# Design review: a three-helix minibinder on a leucine-rich, lysine-rimmed site

The most distinctive residue of this site is a tyrosine that opens the target's last helix, directly after a short acidic loop. Around it lie leucine-rich helix faces, with lysines along their edges. The target is the nuclease-associated modular DNA-binding 1 domain-containing protein from an unclassified member of the Mycoplasmatota. Structures and binding outcomes alike were computed from predicted interfaces; nothing here has been measured.

Target sequence: MKKITEYITITELAPLLNVSRPTLYKYMLDYEAGEVRNIKYELIIIFDYITKEATNKVDIINFINKQKEGEDSALFRKVKKLLKEDKKFKELITHLLKSYEDYEPLLLELKKGQ

Starting binder sequence: SINPDGLSDEELAEHVMAAIRAYREVLSLPPSASGAQKRYVRRAMRSPSARLLRRIIRKIERN

In silico complex, binder last:
């Protein structure tokens, strides 16, 4: 098994996984020590790929992006199901959207500050 | 703000997914972010809308 950082740095990997660098470092240490009980299954799948299958950085990035797309598709199906089956959930969504603060303008302001 | 009146369940779900994606990006604030940026994000994440969104995410994850 290769080290997680064989082809990709923590600085590059953390944003792909939507975690801070200190948090990623802790997960990496736990994974490499075999202490996976506190690591999300989805992250274990990615670490398994990086250490057992990956041969370059591009393949790691593509694998992670594909996992994200699959998760979003599954999440979208769950949201549609709940909207049909759970009146309370639909009421919560309606309330959210009427009062929702759009995080996209926040992201744009943060990027301008870079 | 989004006006949800008249939206289909699929259109509602699309807006929810957009909100979740934006929320995830805010959570990924880089270590190089300024103190002002970090304070702004902390304030935004304590908003009623952010709390409601977290409740919705937890509901989705349980099902």
């Amino acid at each position: 098994m290769k080290k997680i950082t064989e082809y990709i740095t923590i600085t590059e990997l953390a944003p792909l996984l939507n975690v801070s660098r200190p948090t990623l470092y802790k997960y990496m240490l736990d994974y490499e020590a075999g202490e996976v009980r506190n690591i999300k299954y989805e992250l274990i799948i990615i670490f398994d790929y990086i250490t057992k299958e990956a041969t370059n950085k591009v393949d790691i990035i593509n694998f992670i992006n594909k996992q994200k797309e699959g998760e979003d598709s599954a999440l979208f199906r769950k949201v549609k199901k709940l909207l049909k089956e759970d009146k309370k959930f639909k009421e919560l969504i309606t309330h959210l959207l009427k009062s929702y603060e759009d995080y996209e303008p926040l992201l744009l302001e943060l990027k301008k500050g870079q | 703000s989004i006006n949800p009146d008249g939206l289909s369940d699929e259109e509602l779900a699309e807006h929810v997914m957009a909100a979740i994606r934006a929320y995830r990006e805010v959570l990924s604030l880089p270590p190089s972010a300024s103190g002002a940026q970090k304070r702004y994000v902390r304030r935004a994440m304590r908003s009623p809308s952010a709390r409601l969104l977290r409740r919705i995410i937890r509901k989705i994850e349980r099902n």

That tyrosine is target Tyr103, and the loop before it holds Tyr100, Glu101 and Asp102. In the starting model, binder helix 1 ran across target Phe76, Val79 and Leu83 toward Tyr103 and Leu107. Helix 2 covered Leu106 and Leu110, and helix 3 lay on Leu92 and Leu96. Each mutant below is compared with the current lead, the best design up to that point.

## 1. p.Ala19Arg with p.Tyr23Arg

Both substitutions lay on helix 1, facing the acidic loop. Binder Ala19 packed on target Tyr100, and binder Tyr23 stacked against Tyr103. The mutant outperformed the starting design in silico and became the current lead. Arg19 formed a salt bridge with target Glu101, and its side chain hydrogen-bonded to the backbone of Leu96, Leu97 and Ser99. Arg23 still packed on Tyr103. A positive charge beside Glu101 probably helped, though the two changes were not separated.

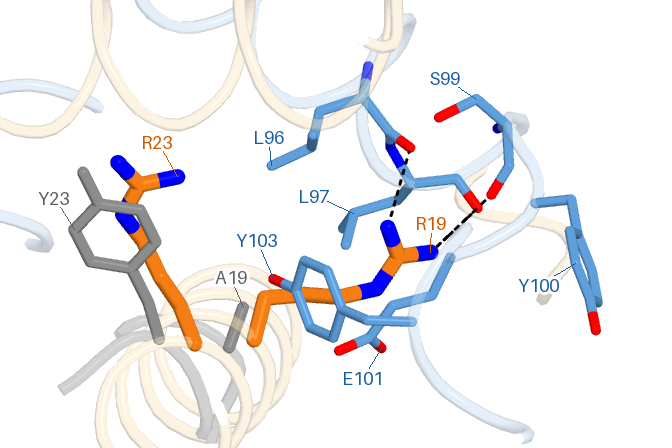
Close-up of p.Ala19Arg and p.Tyr23Arg, with the old side chains gray, the new ones orange and target residues, including Glu101 and Tyr103, blue. Each close-up shows one of several predicted models, with close polar atoms joined by dashes; the text counts only contacts that most of the models share.

## 2. p.Asp5Glu, p.Pro31Phe and p.Ala50Lys

Binder Asp5, in the N-terminal loop, only grazed target Lys98. Pro31, at the end of helix 1, had no lasting contact, and Ala50, early in helix 3, just reached Asp102 and Tyr103. The calculation rated this mutant neutral, so the lead was kept. Yet Glu5 gained a salt bridge with Lys98, Phe31 packed on Ser20, and Lys50 paired with Glu101 while lying on Tyr103 and Leu106. The contacts do not explain why these additions brought no predicted gain.

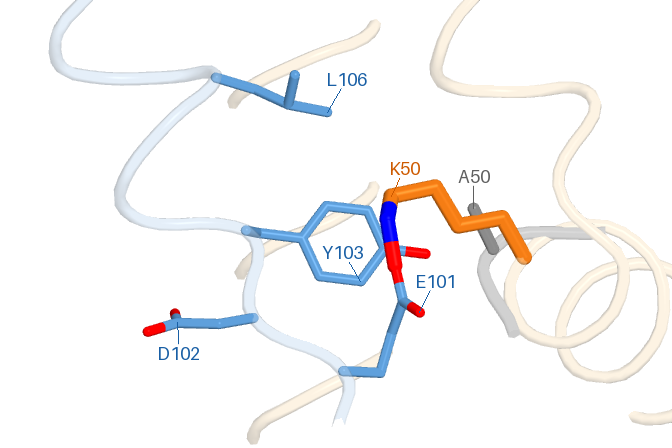
Close-up of p.Ala50Lys near target Glu101, Asp102, Tyr103 and Leu106.

## 3. p.Ala13Leu, p.Ala22Val and p.Leu53Tyr

On helix 1, binder Ala13 sat against target Phe76 and Val79, while Ala22 lightly met Glu101, Tyr103 and Leu107. On helix 3, Leu53 packed on Leu96. Computed binding went down by a large margin, and the lead stayed in place. Leu13 reached further, to Lys80 and Leu83, Val22 packed on Leu107, and Tyr53 added Tyr103. However, Ile2 lost Leu97, Asp9 lost its packing on Leu83, and Glu10 lost Lys80. Added bulk may have disturbed a close fit, but which of the three was responsible is unresolved.

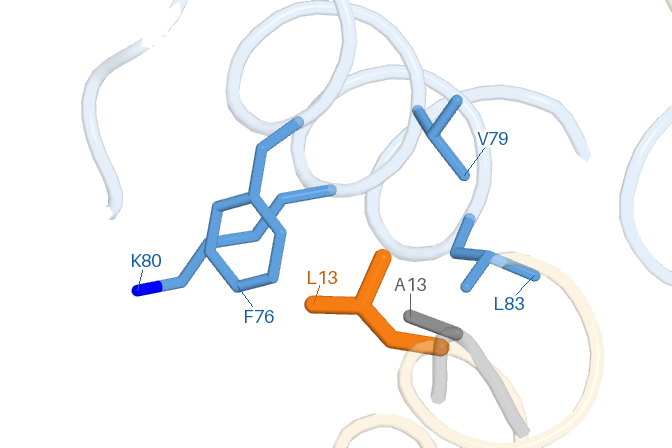
Close-up of p.Ala13Leu by target Phe76, Val79, Lys80 and Leu83, with the old binder laid onto the new pose.

## 4. p.Ile20Leu, p.Arg24Trp and p.Pro48Ile

Binder Ile20 packed on target Leu75, and Arg24, one turn along helix 1, held a salt bridge with Asp72. Pro48, at the start of helix 3, had no steady partner. This mutant was disfavored by the calculation and was not carried forward. Leu20 now only skimmed Leu75, Trp24 moved onto Pro15, Leu16 and Asn18, and Ile48 remained without a partner. Loss of the charge pair with Asp72 is a plausible cause, although the substitutions were made together.

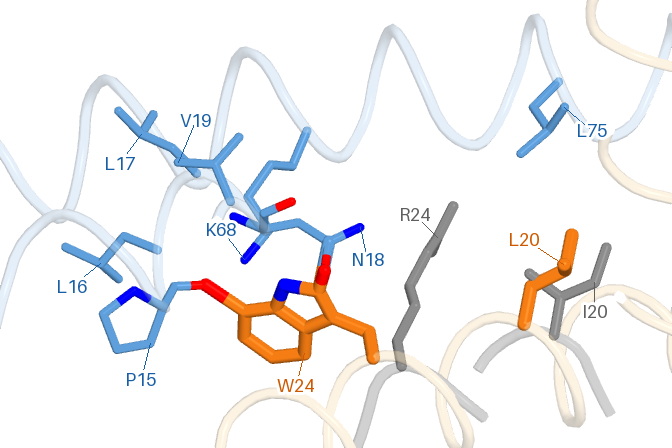
Close-up of p.Arg24Trp and p.Ile20Leu, with target Pro15, Leu16, Asn18 and Leu75 among the residues drawn.

## 5. p.Ala22Gly, p.Pro31Phe and p.Ala50Lys

Here p.Ala22Gly trimmed a residue that lightly touched target Glu101, Tyr103 and Leu107. The other two substitutions again replaced Pro31, which lacked a steady contact, and Ala50, which brushed Asp102 and Tyr103. Predicted binding was essentially unchanged, leaving the lead as it was. Gly22 kept only a faint touch on Tyr103, Phe31 packed on target Arg21, and Lys50 lay on Tyr103 without a salt bridge. Binder Ser28 also gained packing on Asn18 and Val19. These small gains and losses may simply have offset one another.

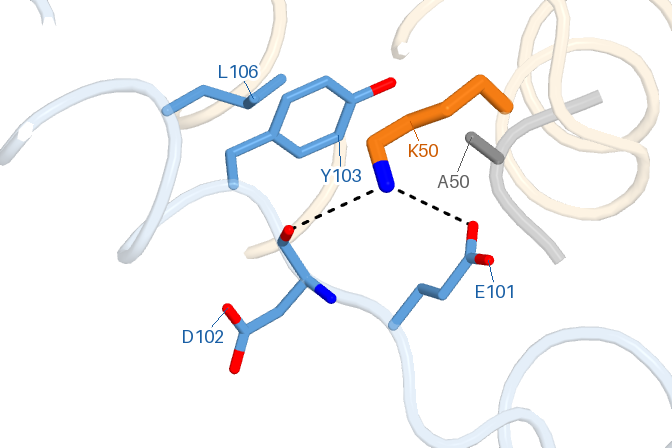
Close-up of p.Ala50Lys beside target Glu101, Asp102, Tyr103 and Leu106.

## 6. p.Glu25His, p.Pro30Leu and p.Ala50Lys

Binder Glu25 packed on target Leu107 from helix 1. Pro30, near that helix's end, had no steady contact, and Ala50 barely met Asp102 and Tyr103. Predicted binding was stronger, and all three substitutions entered the new lead. His25 stayed on Leu107, Leu30 made slight contact with Leu110, and Lys50 packed on Tyr103 and Leu106. Nearby, the side chain of binder Gln37 hydrogen-bonded to the backbone of Glu109. The contacts do not show which substitution mattered; p.Ala50Lys had twice been part of a neutral combination.

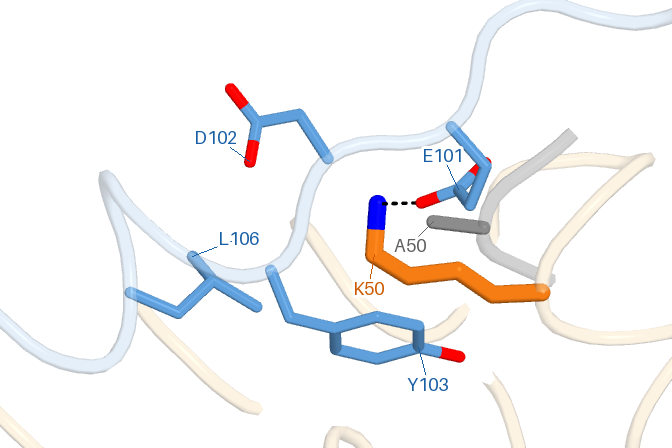
Close-up of p.Ala50Lys, with target Glu101, Asp102, Tyr103 and Leu106 drawn.

## 7. p.Asp9Glu with p.His25Glu

At the start of helix 1, binder Asp9 packed on target Leu83 and formed a salt bridge with Lys90. His25 lay against Leu107. The pair was predicted to be neutral, and the lead did not change. Glu9 packed on Leu83 and Lys84 but no longer showed the pairing with Lys90. Glu25 kept Leu107 and gained a salt bridge with Lys111. One charge pair lost and another gained could account for the even result.

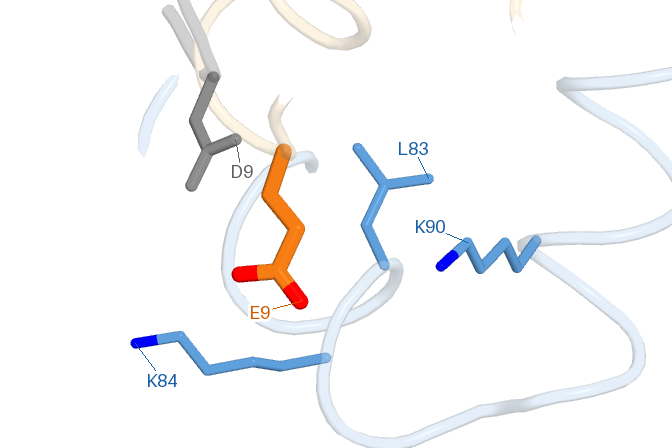
Close-up of p.Asp9Glu near target Leu83, Lys84 and Lys90.

## 8. p.Pro4Thr with p.Arg21His

Binder Pro4, in the N-terminal loop, packed on target Thr94, Leu97 and Lys98, while Arg21 on helix 1 made a salt bridge with Asp72. In silico, the mutant matched the current lead and did not replace it. Thr4 kept Thr94 and Leu97 but dropped Lys98. His21 packed on Asp72 and hydrogen-bonded to it. Histidine's polar ring probably preserved enough of the old interaction with the acid.

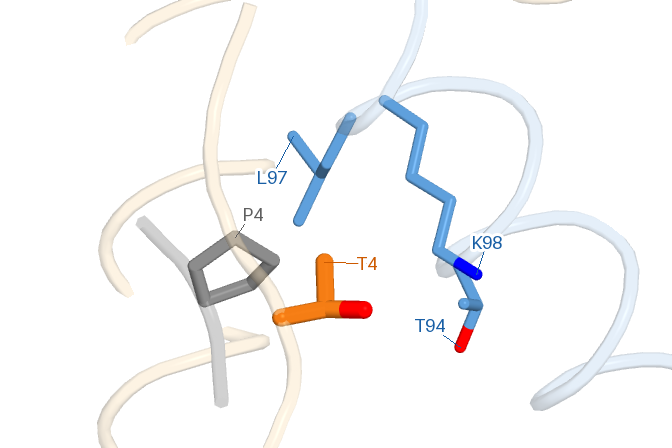
Close-up of p.Pro4Thr against target Thr94, Leu97 and Lys98.

## 9. p.Val16Leu with p.Pro31Phe

Binder Val16, in the middle of helix 1, packed on target Ile93. Pro31 still had no lasting contact. The combination was favored by the calculation and became the current lead. Binder Leu16 touched both Val79 and Ile93, while Phe31 settled on target Glu12, Leu16 and Ile61. Some neighboring contacts shifted: Leu12 gained Lys90, and Ile20 lost its packing on Leu75. Extra greasy surface at both sites is a reasonable explanation, but the individual contributions remain unknown.

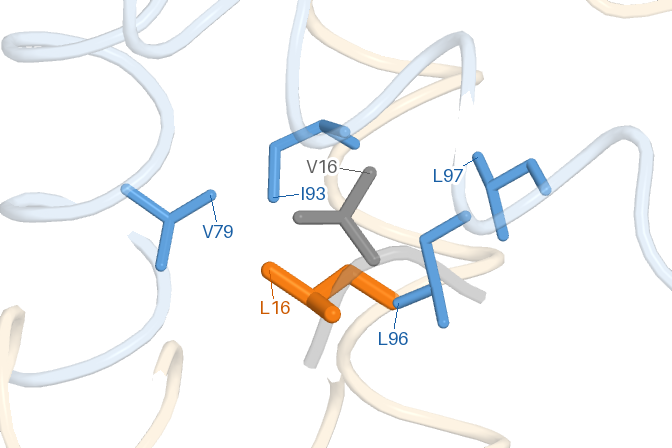
Close-up of p.Val16Leu, with target Val79, Ile93, Leu96 and Leu97 drawn.

## 10. p.Met45Ser with p.Glu61His

On helix 2, binder Met45 packed on target Tyr103 and Leu106. Near the end of helix 3, Glu61 packed on and hydrogen-bonded to Asn18, paired with Lys68, and made a hydrogen bond to Lys40 through its own backbone. Computed binding held level, so the lead was retained. Ser45 had no steady contact. His61 lost the salt bridge but kept both hydrogen bonds and added packing on Leu75. Its remaining polar contacts may have cushioned the loss of charge.

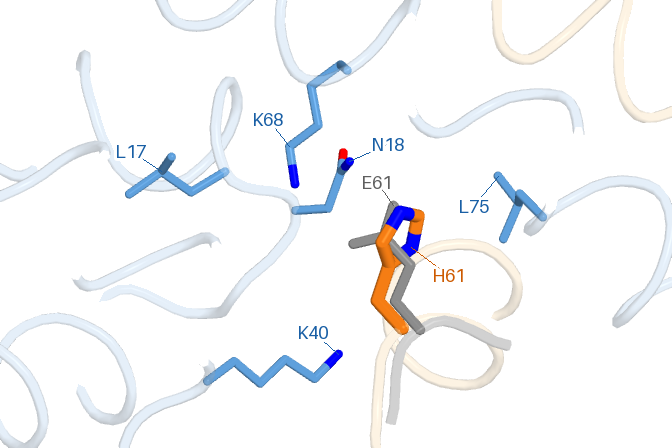
Close-up of p.Glu61His around target Asn18, Lys40, Lys68 and Leu75.

## 11. p.Asp9Asn with p.Leu16Ser

Binder Asp9 packed on target Leu83 and paired with Lys90; Leu16 filled the space beside Val79 and Ile93. The mutant greatly underperformed the lead in silico and was set aside. The model gave no reliable placement for the binder, so no new contacts can be read. Small, polar serine is a poor match for the greasy surface that Leu16 had covered, which may have contributed, but the neutralized charge at position 9 cannot be excluded.

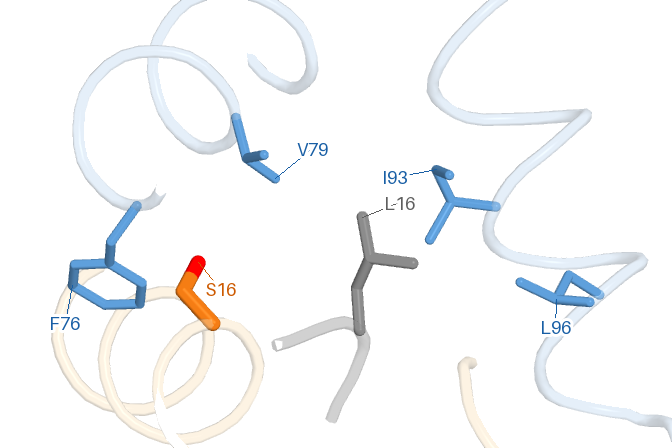
Close-up of p.Leu16Ser near target Phe76, Val79, Ile93 and Leu96, with the variant laid onto the earlier design's pose.

## 12. p.Asp5Glu, p.Ala22Gly and p.Leu29Phe

In the current lead, binder Asp5 formed a salt bridge with target Lys98, Ala22 packed on Tyr103, and Leu29, late in helix 1, lay on Leu110 and Lys111. Together, the substitutions were predicted to be neutral, and the lead stood. Glu5 kept the salt bridge, Gly22 almost lost Tyr103, and Phe29 extended its contact to Leu107. Arg19 lost its hydrogen bonds to the target backbone. Conserved charge at position 5 and greasy character at 29 fit the unchanged prediction.

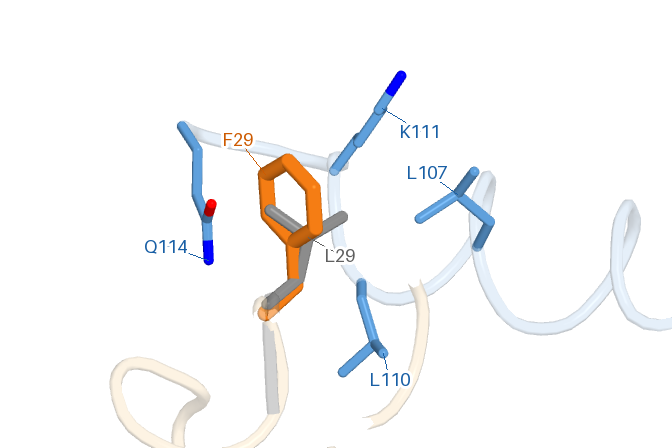
Close-up of p.Leu29Phe by target Leu107, Leu110, Lys111 and Gln114.

## 13. p.Met17Asn with p.Met45Phe

Binder Met17 packed on target Asp72, Leu75 and Phe76 from helix 1, and Met45 on helix 2 covered Tyr103 and Leu106. Predicted binding was weaker, and neither change was kept. Asn17 was left with faint contacts to Asp72 and Leu75, whereas Phe45 held the same two partners as methionine. The likelier source of the loss is the shorter, polar asparagine on a largely greasy patch, though the pair was not split.

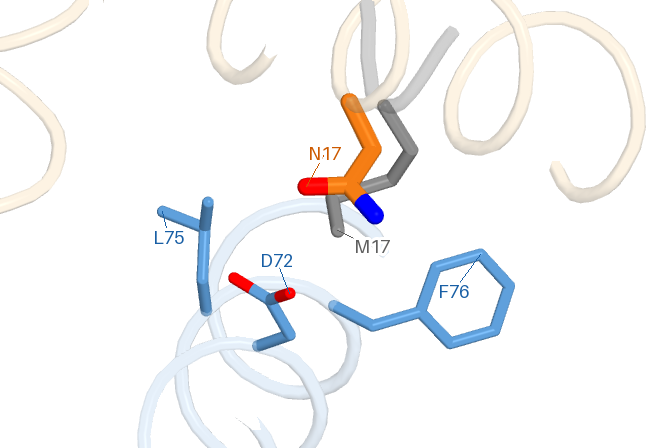
Close-up of p.Met17Asn beside target Asp72, Leu75 and Phe76.

## 14. p.Glu10Arg, p.Ile20Thr and p.Leu52Phe

Binder Glu10 packed on target Phe76 and Lys80, Ile20 faintly touched Leu75, and Leu52 on helix 3 packed on Leu92 and Leu96. The calculation judged this mutant strongly deleterious, so the lead remained. Again the binder had no trustworthy placement, leaving no new contacts to interpret. Arginine at position 10 would bring positive charge toward Lys80, one possible cause among three simultaneous changes.

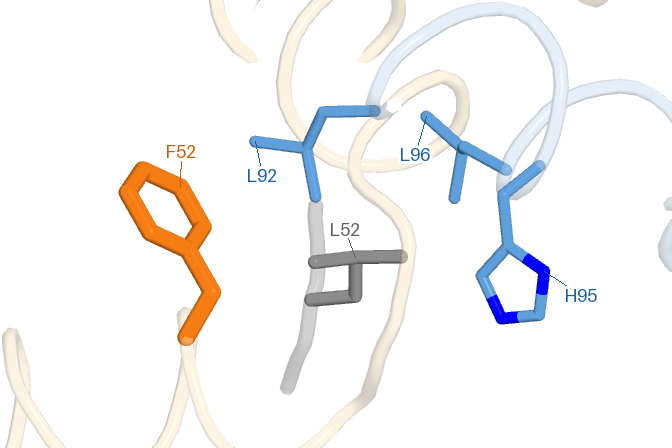
Close-up of p.Leu52Phe near target Leu92, His95 and Leu96, with the variant laid onto the earlier design's pose.

## 15. p.Pro4Tyr with p.His25Ser

Binder Pro4 packed on target Thr94, Leu97 and Lys98, and His25 rested on Leu107. No real change in binding was predicted, and the lead was left alone. Tyr4 kept Leu97 and Lys98 but not Thr94, while Ser25 hardly met Leu107. Elsewhere, binder Ser47 hydrogen-bonded to Glu101, and Ile2 lost Leu97. Tyrosine's large ring may have preserved enough packing at position 4.

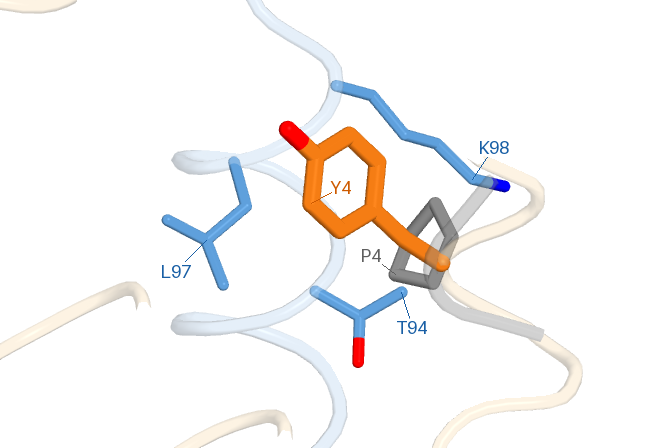
Close-up of p.Pro4Tyr against target Thr94, Leu97 and Lys98.

## 16. p.Pro4Glu, p.Asp5Glu and p.Arg19Ile

Binder Pro4 lay on target Thr94, Leu97 and Lys98, and Asp5 paired with Lys98. Arg19 paired with Glu101, packed on it and on Leu97, and hydrogen-bonded to the backbone of Leu96, Leu97 and Ser99. The mutant fell far below the lead in computed binding and was dropped. Glu4 kept Thr94 and Lys98, Glu5 had no steady contact, and Ile19 packed on Leu96 and Tyr103. Losing the positive charge facing Glu101 is a likely contributor, but this combination does not isolate it.

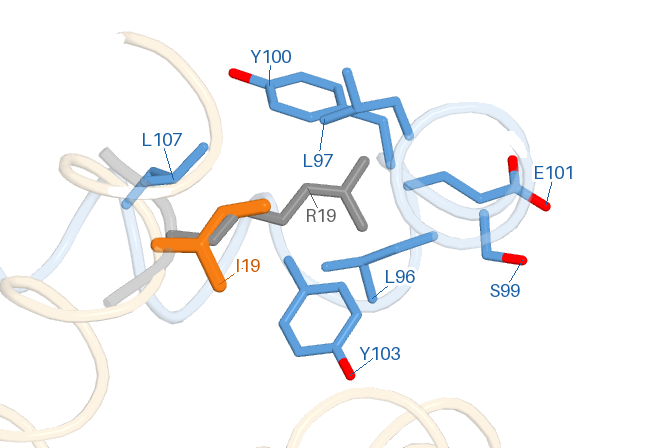
Close-up of p.Arg19Ile, with target Leu96, Leu97, Ser99, Glu101 and Tyr103 among the residues drawn.

## 17. p.Arg19Lys with p.Ser28Thr

Arg19 again began with its salt bridge to target Glu101, its packing on Leu97 and Glu101, and its hydrogen bonds to the backbone of Leu96, Leu97 and Ser99. Ser28, further along helix 1, barely touched Ile61 and Asn65. The mutant was predicted to perform on a par with the lead, which was therefore retained. Lys19 packed only on Leu97, while Thr28 hydrogen-bonded to Asn65. Lysine still carries a positive charge near Glu101, which may have limited the cost of the lost contacts.

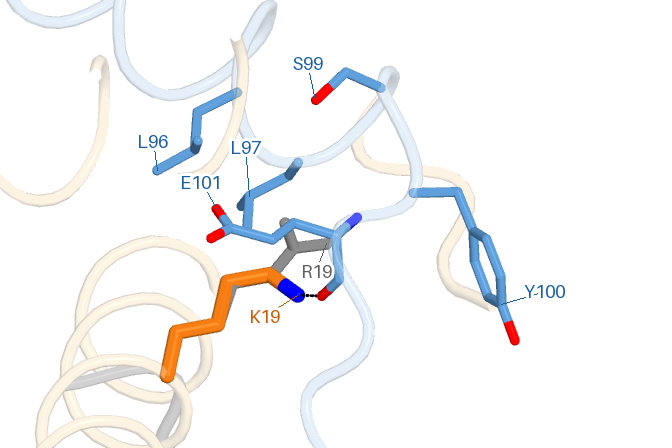
Close-up of p.Arg19Lys near target Leu96, Leu97, Ser99, Tyr100 and Glu101.

## The overall best design

The lead set by the ninth mutant was the best overall, with predicted binding far stronger than the starting design's. It carries p.Val16Leu, p.Ala19Arg, p.Tyr23Arg, p.Glu25His, p.Pro30Leu, p.Pro31Phe and p.Ala50Lys.

Final binder sequence: SINPDGLSDEELAEHLMARIRARRHVLSLLFSASGAQKRYVRRAMRSPSKRLLRRIIRKIERN

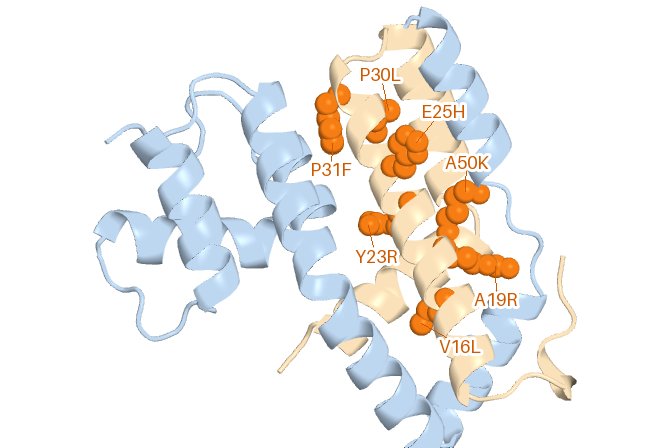
The whole final complex, with the target pale blue, the binder pale orange and the side chains that differ from the start shown as orange spheres.

## What this target wants from a binder

The predictions favored a greasy core with charges placed at its edges. At binder position 16, leucine suited target Val79 and Ile93, and serine appeared in a failed combination. Position 17 seemed to want a greasy side chain such as methionine against Leu75 and Phe76. At position 13, small alanine is the safer choice, since leucine came with a large predicted loss, though in company.

Near the acidic loop, position 19 favored a positive charge: arginine arrived with a gain, lysine was tolerated, and isoleucine was part of a large loss. Arginine at 24, facing Asp72, is worth keeping, while position 21 accepted histidine. An acid at position 9 suits Lys90, and either acid at position 5 can serve Lys98.

Phenylalanine at 31 and lysine at 50 were each neutral in some combinations and present in better ones, so their value seems to depend on context. Positions 4, 25 and 45 tolerated varied side chains, leaving room for other needs. The predictions advise against polar residues in the greasy core, added bulk where helices already fit closely, and positive charge beside the target's lysines. Because most substitutions were tested together, single changes at positions 13, 16, 19 and 24 would teach the most next.